Engineer: The target is a DUF3846 domain-containing protein: MKLYEVGCIVKDVQPKNGEKISLEEAQALVDGYVELVHLNDDNILLCDEEGLLKHKPINTLATIQARGLGWKGSYLVGSVLFLKDKEF

The starting antibody Fv is: VH: QVQLVQSGAEVKKPGASVKVSCKAFGYKFTRYDLHWVRQAPGQGLEWVGWINPRFAFIRYAQKFQGRVTMTRDTSISTAYMELSRLRSDDTAVYYCARGDPNYRHTLDSWGQGTMVTVSS VL: DIQMTQSPSSVSASVGDRVTIACQASQYIYILLNWYQQRPGKAPQLLIYAASNLQSGVPSRFSGSGSGTDFTLTINSLQPEDFATYYCQQGLSSPPTFGGGTKLEIK

Modelled complex:
Amino acid sequence: MKLYEVGCIVKDVQPKNGEKISLEEAQALVDGYVELVHLNDDNILLCDEEGLLKHKPINTLATIQARGLGWKGSYLVGSVLFLKDKEF
Amino acid sequence: QVQLVQSGAEVKKPGASVKVSCKAFGYKFTRYDLHWVRQAPGQGLEWVGWINPRFAFIRYAQKFQGRVTMTRDTSISTAYMELSRLRSDDTAVYYCARGDPNYRHTLDSWGQGTMVTVSS
Amino acid sequence: DIQMTQSPSSVSASVGDRVTIACQASQYIYILLNWYQQRPGKAPQLLIYAASNLQSGVPSRFSGSGSGTDFTLTINSLQPEDFATYYCQQGLSSPPTFGGGTKLEIK
């Protein structure tokens, strides 16, 4: 799974306990309460559900990645975790 | 094509519980969040909460925290909302509605509603 | 919670009229504003999402505009089926919250 940070930074992330990331781990990575966005059959993303309220900066690279996977929304803000459906 | 079909009307006494069902047709149930919204007679719309059917990830409105439980059975594409310790001011039509994954909290399809009447 | 204020609470109009309904958010919500129509005895139906986008199947006489805190729904050339209650709803934050509604009645 990959964490997209503001400023075009992409990190590989491994869950602590096997192949599935916990809610607590995901919330620490996105720095907020997690919102889940369905992208396509196999892919989801997790982001801060209050990112826009907190005025987090636009994550351009995450927005491009999400759209490449079928998302049709405007833009994503803050840190965004991309993963397979089975990894959560 | 998309259709949400809810269970029938319920009459309950104060202190009881009610469980409303919502069966989804015409789409992949696990790909969309499901919301619950209620409307007291002659009143506006009030959000109760939502569930992500794939992972059972849940948010409740604070007003209902501790009294509402949202669940689902993905094998029959059905969501449930249970409200406990009913009061007369819980009398309302309860709607399920599908959330759009592209547009935050956009409720693009609604069930027909379930009237829940709480009276002594 | 973000408070949504609709005005007017009711309006009387005739078939063929133009009606404008206002919705104001208590804080900045970008364009994350939806409009719903509820006919008497029926479930609400999505009309407009993201302030200005018509939901599939909604007649072009409906339009939405606005951003930030101030939004409008406009209905051009009212038809008999348009007499209903209209709700705005912010989609920015949890809980999503609704305006108090605007009842559109036949004059």
């Amino acid at each position: 799974m990959k964490l997209y940070e503001v400023g075009c930074i992409v990190k590989d992330v491994q869950p602590k306990n096997g192949e599935k990331i916990s809610l607590e781990e995901a919330q620490a990575l996105v720095d907020g309460y997690v919102e889940l966005v369905h992208l396509n059959d196999d892919n989801i993303l997790l982001c801060d559900e209050e990112g826009l309220l907190k005025h987090k900066p636009i994550n351009t690279l995450a927005t491009i990645q999400a759209r490449g996977l079928g998302w049709k929304g405007s833009y994503l803000v803050g840190s965004v975790l991309f993963l397979k459906d089975k990894e959560f | 094509q998309v259709q949400l079909v809810q269970s029938g009307a319920e009459v309950k006494k104060p202190g009881a519980s009610v469980k409303v069902s919502c069966k989804a047709f015409g789409y992949k149930f696990t790909r969309y969040d499901l919301h619950w919204v209620r409307q007291a007679p002659g009143q506006g719309l009030e959000w109760v909460g939502w569930i992500n059917p794939r992972f059972a990830f849940i948010r409740y409105a604070q007003k209902f925290q501790g009294r509402v439980t949202m669940t689902r059975d993905t094998s029959i594409s059905t969501a449930y909302m249970e409200l406990s310790r009913l009061r007369s001011d819980d009398t309302a039509v309860y709607y399920c509605a599908r959330g759009d994954p592209n547009y935050r909290h956009t409720l693009d399809s609604w069930g027909q509603g379930t009237m829940v009447t709480v009276s002594s | 919670d973000i408070q949504m204020t609709q005005s007017p609470s009711s309006v009387s109009a005739s078939v063929g009229d133009r009606v404008t309904i206002a919705c104001q958010a208590s804080q900045y919500i970008y364009i994350l504003l939806n409009w719903y129509q509820q006919r008497p005895g029926k479930a609400p139906q999505l009309l407009i999402y993201a302030a200005s986008n018509l939901q599939s199947g909604v007649p072009s006489r409906f339009s939405g505009s606005g951003s930030g805190t101030d939004f409008t729904l406009t209905i051009n050339s009212l038809q008999p089926e348009d007499f209903a209650t209209y709700y705005c709803q912010q989609g920015l934050s949890s809980p999503p919250t609704f305006g108090g509604g605007t009842k559109l009645e036949i004059k």

Where do they meet?

Analyst: All structures and binding effects here are computed, not measured. H: and L: mark the antibody's heavy and light chains, unprefixed residues are the target's, and numbering is sequential along each chain.

In CDR-H2, H:Phe55 nestles among Leu36, Ile44, Asp85 and Phe88, H:Phe57 touches Leu23, and H:Asn52 hydrogen-bonds to His38. Salt bridges join H:Lys28 and H:Arg31 to Asp41, H:Arg54 to Asp85, and H:Arg59 to Glu49. CDR-H3 reaches Glu35, Glu49 and Lys72, while the light chain covers Leu52 and Leu53.

Engineer: What does H:p.Phe55Asn do?

Analyst: Predicted affinity falls sharply. The phenylalanine ring lies against Leu36, Ile44, Asp85 and Phe88, a mostly hydrophobic patch that a small polar amide probably cannot cover. The mutant has no reliable pose, so its contacts are unknown.

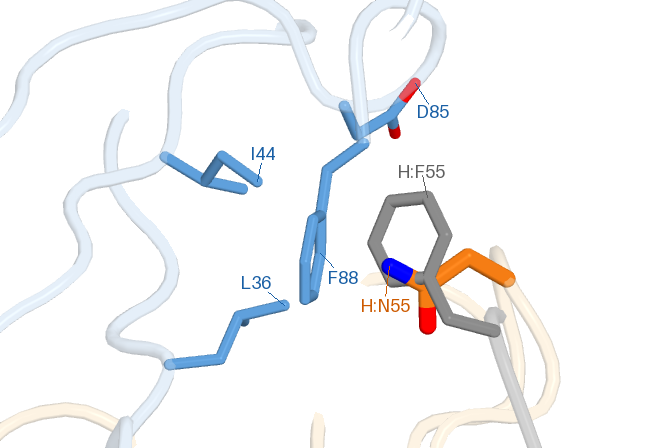
H:p.Phe55Asn beside Leu36, Ile44, Asp85 and Phe88, with the old side chain gray, the new one orange and target residues blue. The close-ups each come from a single predicted structure, whose polar contacts are dashed; the text goes by what most predictions agree on, which may be fewer bonds.

Engineer: How about H:p.Arg31His with H:p.Arg54Lys?

Analyst: The design ranks about the same, so the start remains the incumbent. In CDR-H1, H:His31 touches His38 in place of arginine's contact with Asn40 and salt bridge to Asp41. H:Lys54 preserves the bridge to Asp85. Elsewhere, H:His105 and L:Ser94 gain hydrogen bonds to Glu49, possibly offsetting the losses.

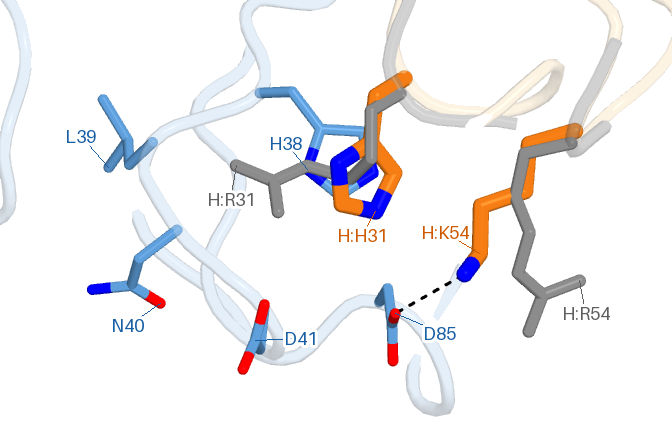
H:p.Arg31His and H:p.Arg54Lys with His38, Asn40, Asp41 and Asp85.

Engineer: And L:p.Ser93Trp, in CDR-L3?

Analyst: Computed binding goes down steeply. Serine sits against the helical Leu53, but with tryptophan the complex cannot be placed with confidence. The indole may simply need more room than this spot offers.

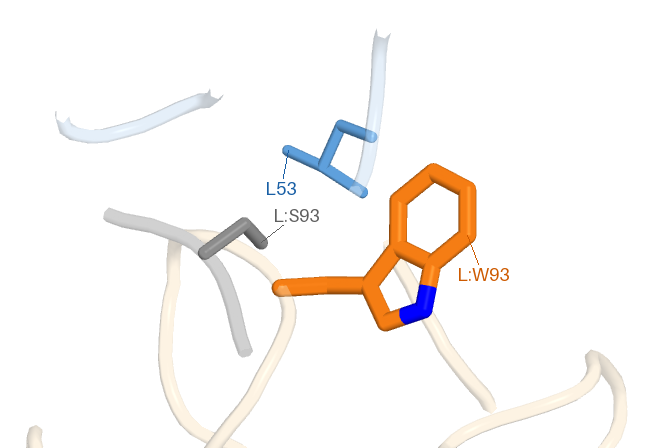
L:p.Ser93Trp next to Leu53.

Engineer: What happens with H:p.Arg31Ile plus L:p.Ser93Tyr?

Analyst: That design ranks far worse. Isoleucine cannot reproduce arginine's salt bridge to Asp41, and tyrosine again puts a large ring where serine meets Leu53. Crowding would fit the tryptophan result, but the pose is uncertain and neither mutation is isolated.

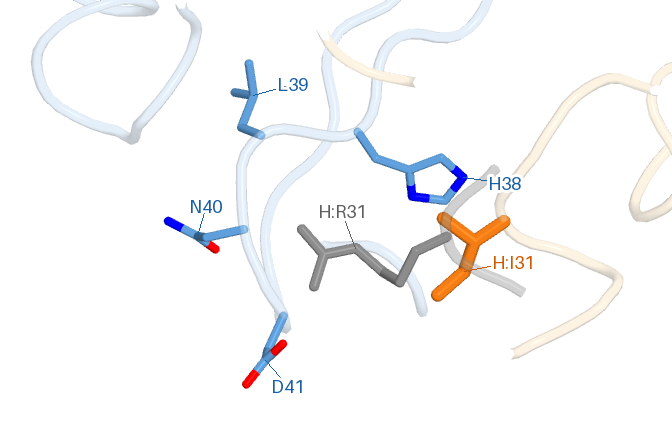
H:p.Arg31Ile near His38, Leu39, Asn40 and Asp41.

Engineer: What about H:p.Asn52Glu?

Analyst: Predicted affinity rises greatly, and this design becomes the incumbent. Both side chains hydrogen-bond to His38 on a target strand, but a charged carboxylate may be a stronger partner for the imidazole than a neutral amide. H:Arg54 also settles against His38, while H:Arg31 loses its bridge to Asp41.

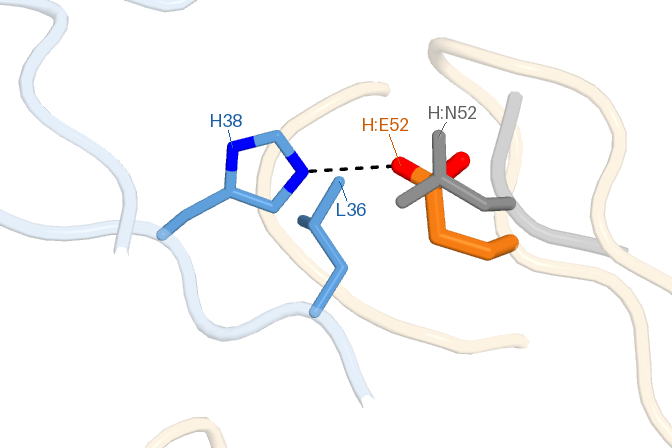
H:p.Asn52Glu with Leu36 and His38.

Engineer: On that background, how does H:p.Asn102Tyr fare?

Analyst: It ranks worse. This CDR-H3 asparagine touches Lys72 and hydrogen-bonds to its backbone. Tyrosine lies against Trp71 and Lys72 without that bond, which suggests that the added surface is a poor exchange. Meanwhile, L:Ser94 gains a hydrogen bond to Glu49 and L:Ser93 leaves Leu53.

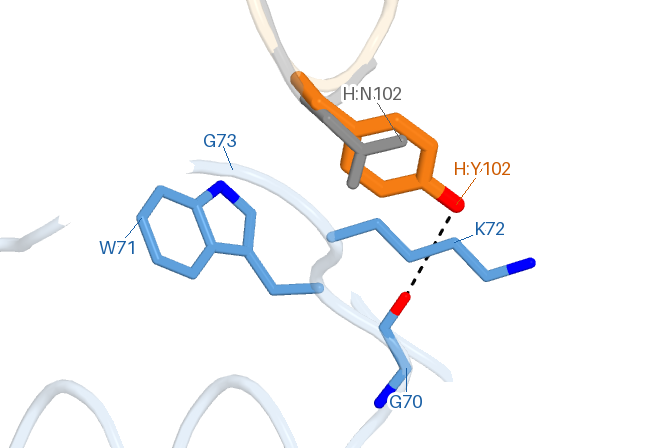
H:p.Asn102Tyr beside the target loop from Gly70 to Gly73.

Engineer: And next door, H:p.Tyr103Thr?

Analyst: Computed binding goes down. Tyrosine rests on Gly73 and hydrogen-bonds to Ser74, whereas threonine makes no lasting contact. Glycine leaves the backbone accessible to a flat ring, and threonine is probably too short to reach it.

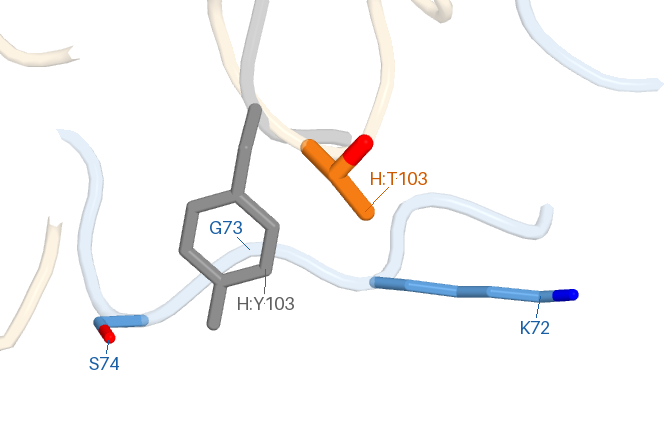
H:p.Tyr103Thr with Lys72, Gly73 and Ser74.

Engineer: What does H:p.Tyr103Arg give?

Analyst: A large fall in predicted affinity. Arginine also loses the Gly73 and Ser74 contacts without finding a stable partner, and L:Ser93 comes off Leu53. Length alone seems insufficient, so the loop may prefer an aromatic face.

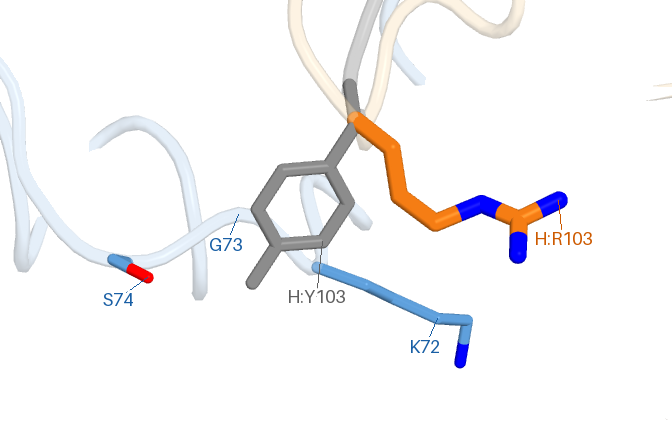
H:p.Tyr103Arg with Lys72, Gly73 and Ser74.

Engineer: How does H:p.Arg54Lys do by itself?

Analyst: Computed binding is essentially unchanged, and the incumbent stays. Lysine keeps the His38 contact and Asp85 salt bridge and also leans on Asp85, while L:Ser93 loses touch with Leu53. Either positive side chain appears to serve.

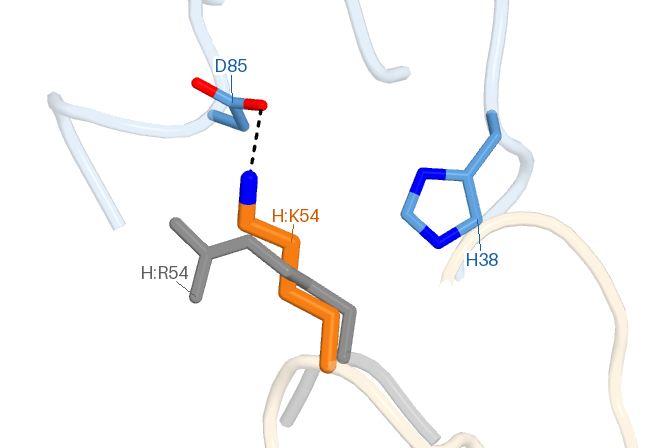
H:p.Arg54Lys near His38 and Asp85.

Engineer: What about H:p.Tyr103Trp together with H:p.His105Arg?

Analyst: The pair ranks better, and both mutations are carried forward. Tryptophan gives up the hydrogen bond to Ser74 but spreads over Gly73 and Ser74. H:His105 has no consistent partner, whereas H:Arg105 forms a salt bridge with Glu35. H:Arg59 also gains a hydrogen bond to the Val34 backbone. The broader ring, the new charge or both could be responsible.

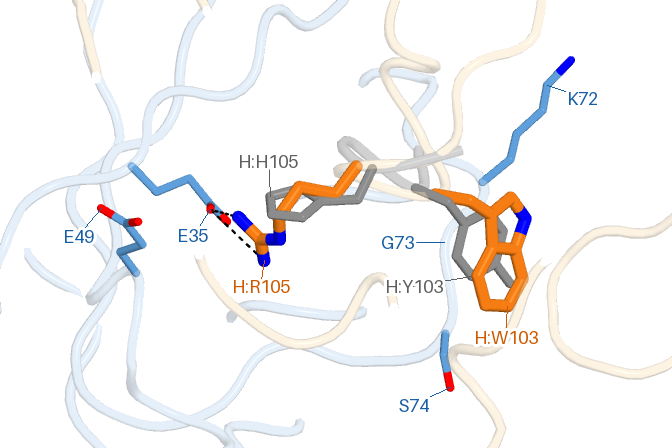
H:p.Tyr103Trp and H:p.His105Arg with Glu35, Glu49, Gly73 and Ser74.

Engineer: And H:p.Asn102Tyr combined with L:p.Asn53Thr?

Analyst: Predicted affinity falls. H:Tyr102 again exchanges the Lys72 backbone bond for contact with Trp71, and H:Trp103 slips off Gly73. H:Lys28 and H:Arg31 gain bridges to Asp41, apparently without making up the difference. In CDR-L2, neither L:Asn53 nor L:Thr53 engages the target steadily.

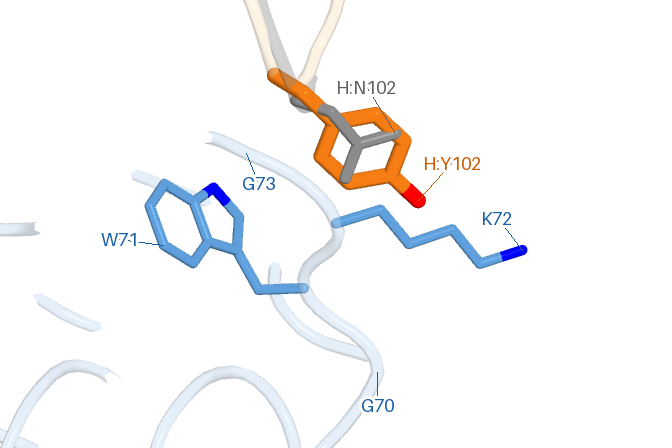
H:p.Asn102Tyr near Trp71, Lys72 and Gly73.

Engineer: What does H:p.Arg54Lys do in this incumbent?

Analyst: The ranking holds about level, so arginine stays. Both residues touch His38 and pair with Asp85, and lysine's extra packing against Asp85 brings no evident benefit.

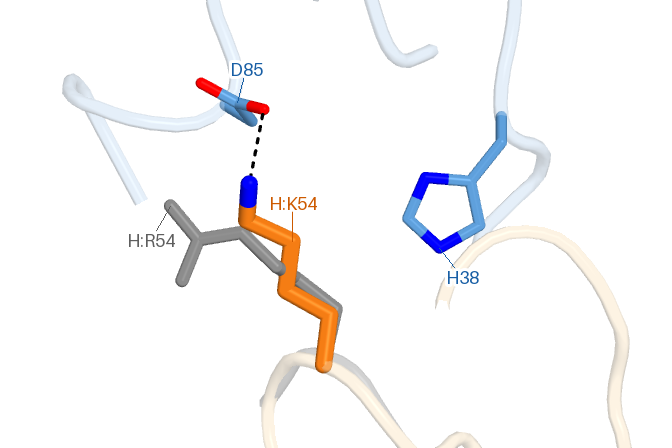
H:p.Arg54Lys alongside His38 and Asp85.

Engineer: How about H:p.Arg31His with H:p.Pro101Gln?

Analyst: Predicted affinity hardly moves, and neither is kept. H:His31 retains arginine's contact with His38 but lacks the salt bridge that arginine now makes to Asp42. H:Pro101 only grazes Val37 and Trp71, while glutamine lies against His38 and hydrogen-bonds to its backbone. The gain and loss may cancel, or both may matter little.

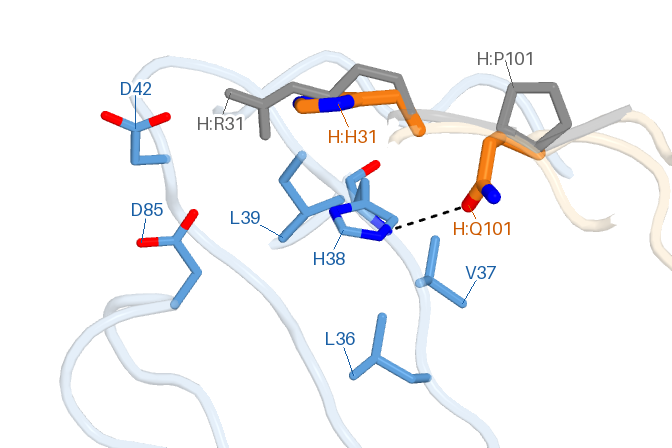
H:p.Arg31His and H:p.Pro101Gln with Val37, His38 and Asp42.

Engineer: And H:p.Asn102Tyr alone on this background?

Analyst: Computed binding goes down. Tyrosine contacts Trp71 and Lys72, and asparagine's bond to the Lys72 backbone is missing once more. With no accompanying light-chain mutation, this strengthens the inference that the bond matters more than added bulk.

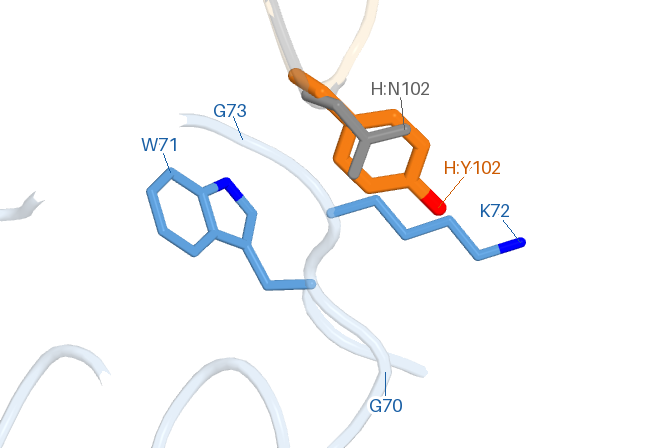
H:p.Asn102Tyr with Gly70, Trp71, Lys72 and Gly73.

Engineer: What comes of L:p.Leu32His plus L:p.Ser94Lys?

Analyst: Computed binding goes up, making this the incumbent. In CDR-L1, leucine only brushes Leu52, while histidine sits against it. In CDR-L3, lysine turns serine's hydrogen bond with Glu49 into a salt bridge, and H:Arg59 loses its bond to Val34. Closer packing and charge pairing are both plausible contributors, but their shares cannot be separated.

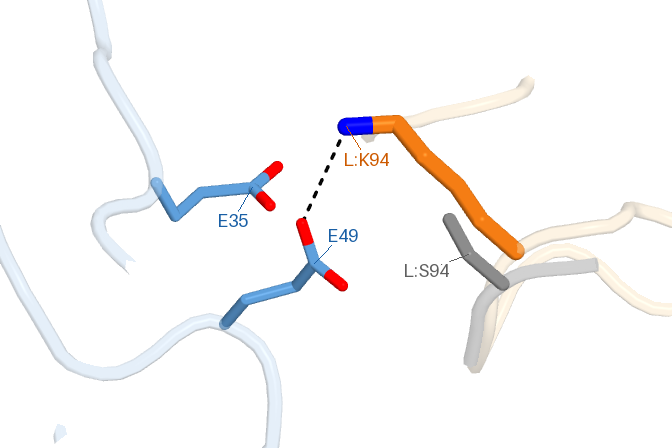
L:p.Ser94Lys near Glu35 and Glu49.

Engineer: What about H:p.Trp103Ser with H:p.Arg104Asn?

Analyst: This design ranks far worse. Tryptophan's cover of Gly73 and Ser74 disappears, as do arginine's packing and salt bridge with Glu35, and neither replacement holds on to the target. H:Asn102 picks up Trp71, while H:Phe55 loses Asp85. The result fits a need for a ring at H:103, though the lost charge may also count.

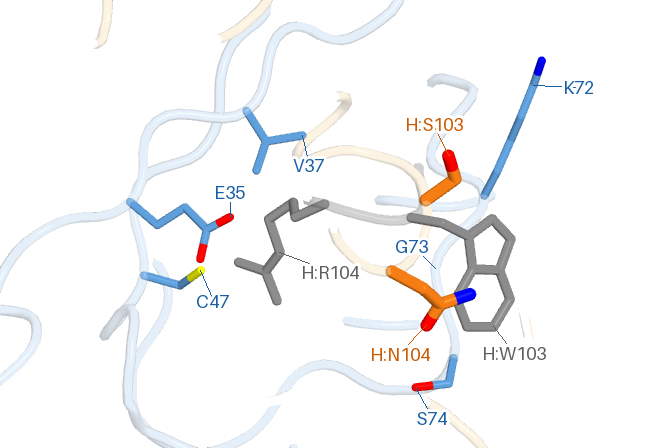
H:p.Trp103Ser and H:p.Arg104Asn with Glu35, Gly73 and Ser74.

Engineer: How does H:p.Arg31His fare on its own?

Analyst: Predicted affinity stays about where it is, and the incumbent is retained. Here arginine simply rests against His38, and histidine does likewise, so a full positive charge seems dispensable.

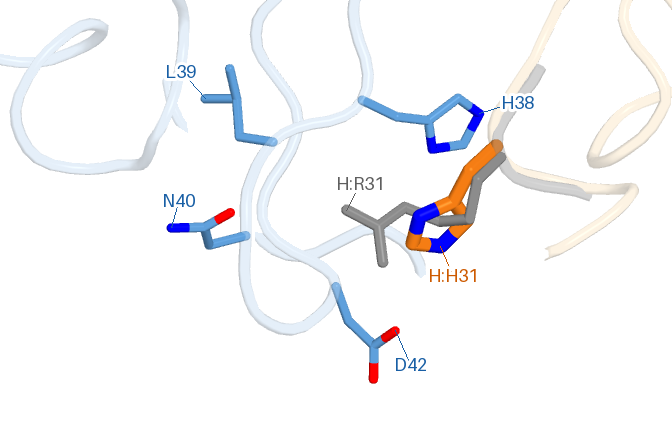
H:p.Arg31His near His38, Leu39, Asn40 and Asp42.

Engineer: And H:p.Phe57Thr?

Analyst: Computed binding goes down a long way. In the incumbent, this CDR-H2 ring meets Phe88, whereas threonine finds no persistent contact. The mutation probably removes part of the hydrophobic cover that H:Phe57 provides together with H:Phe55.

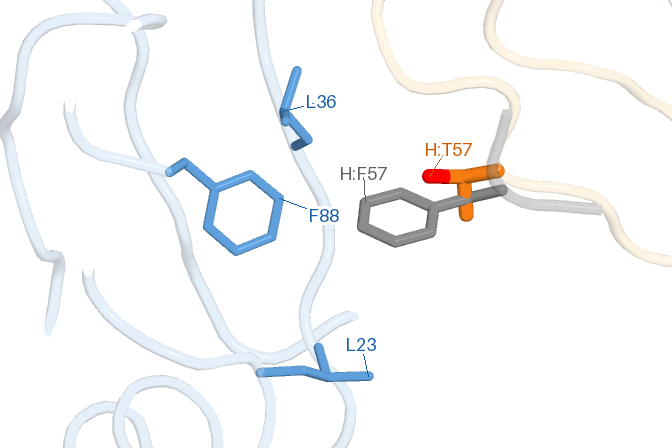
H:p.Phe57Thr with Leu23, Leu36 and Phe88.

Engineer: Which design comes out best overall?

Analyst: The one carrying H:p.Asn52Glu, H:p.Tyr103Trp, H:p.His105Arg, L:p.Leu32His and L:p.Ser94Lys. It ranks far better than the start, and its interface is predicted with confidence. Its sequence is: VH: QVQLVQSGAEVKKPGASVKVSCKAFGYKFTRYDLHWVRQAPGQGLEWVGWIEPRFAFIRYAQKFQGRVTMTRDTSISTAYMELSRLRSDDTAVYYCARGDPNWRRTLDSWGQGTMVTVSS VL: DIQMTQSPSSVSASVGDRVTIACQASQYIYIHLNWYQQRPGKAPQLLIYAASNLQSGVPSRFSGSGSGTDFTLTINSLQPEDFATYYCQQGLSKPPTFGGGTKLEIK

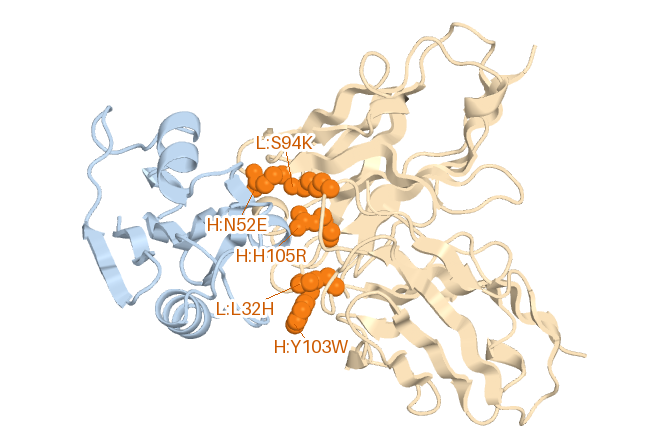
The whole final complex, with the target pale blue, the binder pale orange and side chains that differ from the start as orange spheres.

Engineer: So what does this target want from a binder?

Analyst: The predictions favor phenylalanines at H:55 and H:57 over the hydrophobic patch around Phe88, and glutamate at H:52 facing His38, the only gain traced to a single mutation. Along the loop from Lys72 to Ser74, they favor asparagine at H:102 to bond with the backbone and an aromatic ring at H:103 to lie over it.

They also favor positive side chains opposite the target's acids: H:Arg104 and H:Arg105 at Glu35, H:Arg59 and L:Lys94 at Glu49, and arginine or lysine at H:54 for Asp85. L:Tyr30, L:His32 and L:Leu92 cover Leu52. Support for H:Trp103, H:Arg104, H:Arg105, L:His32 and L:Lys94 comes from paired mutations, and that for H:Arg59, L:Tyr30 and L:Leu92 from modelled contacts alone. H:31 accepts arginine or histidine.

The predictions argue against small polar replacements for the CDR-H2 phenylalanines, tyrosine at H:102, non-aromatic residues at H:103 and, at least in the starting design, bulky rings at L:93.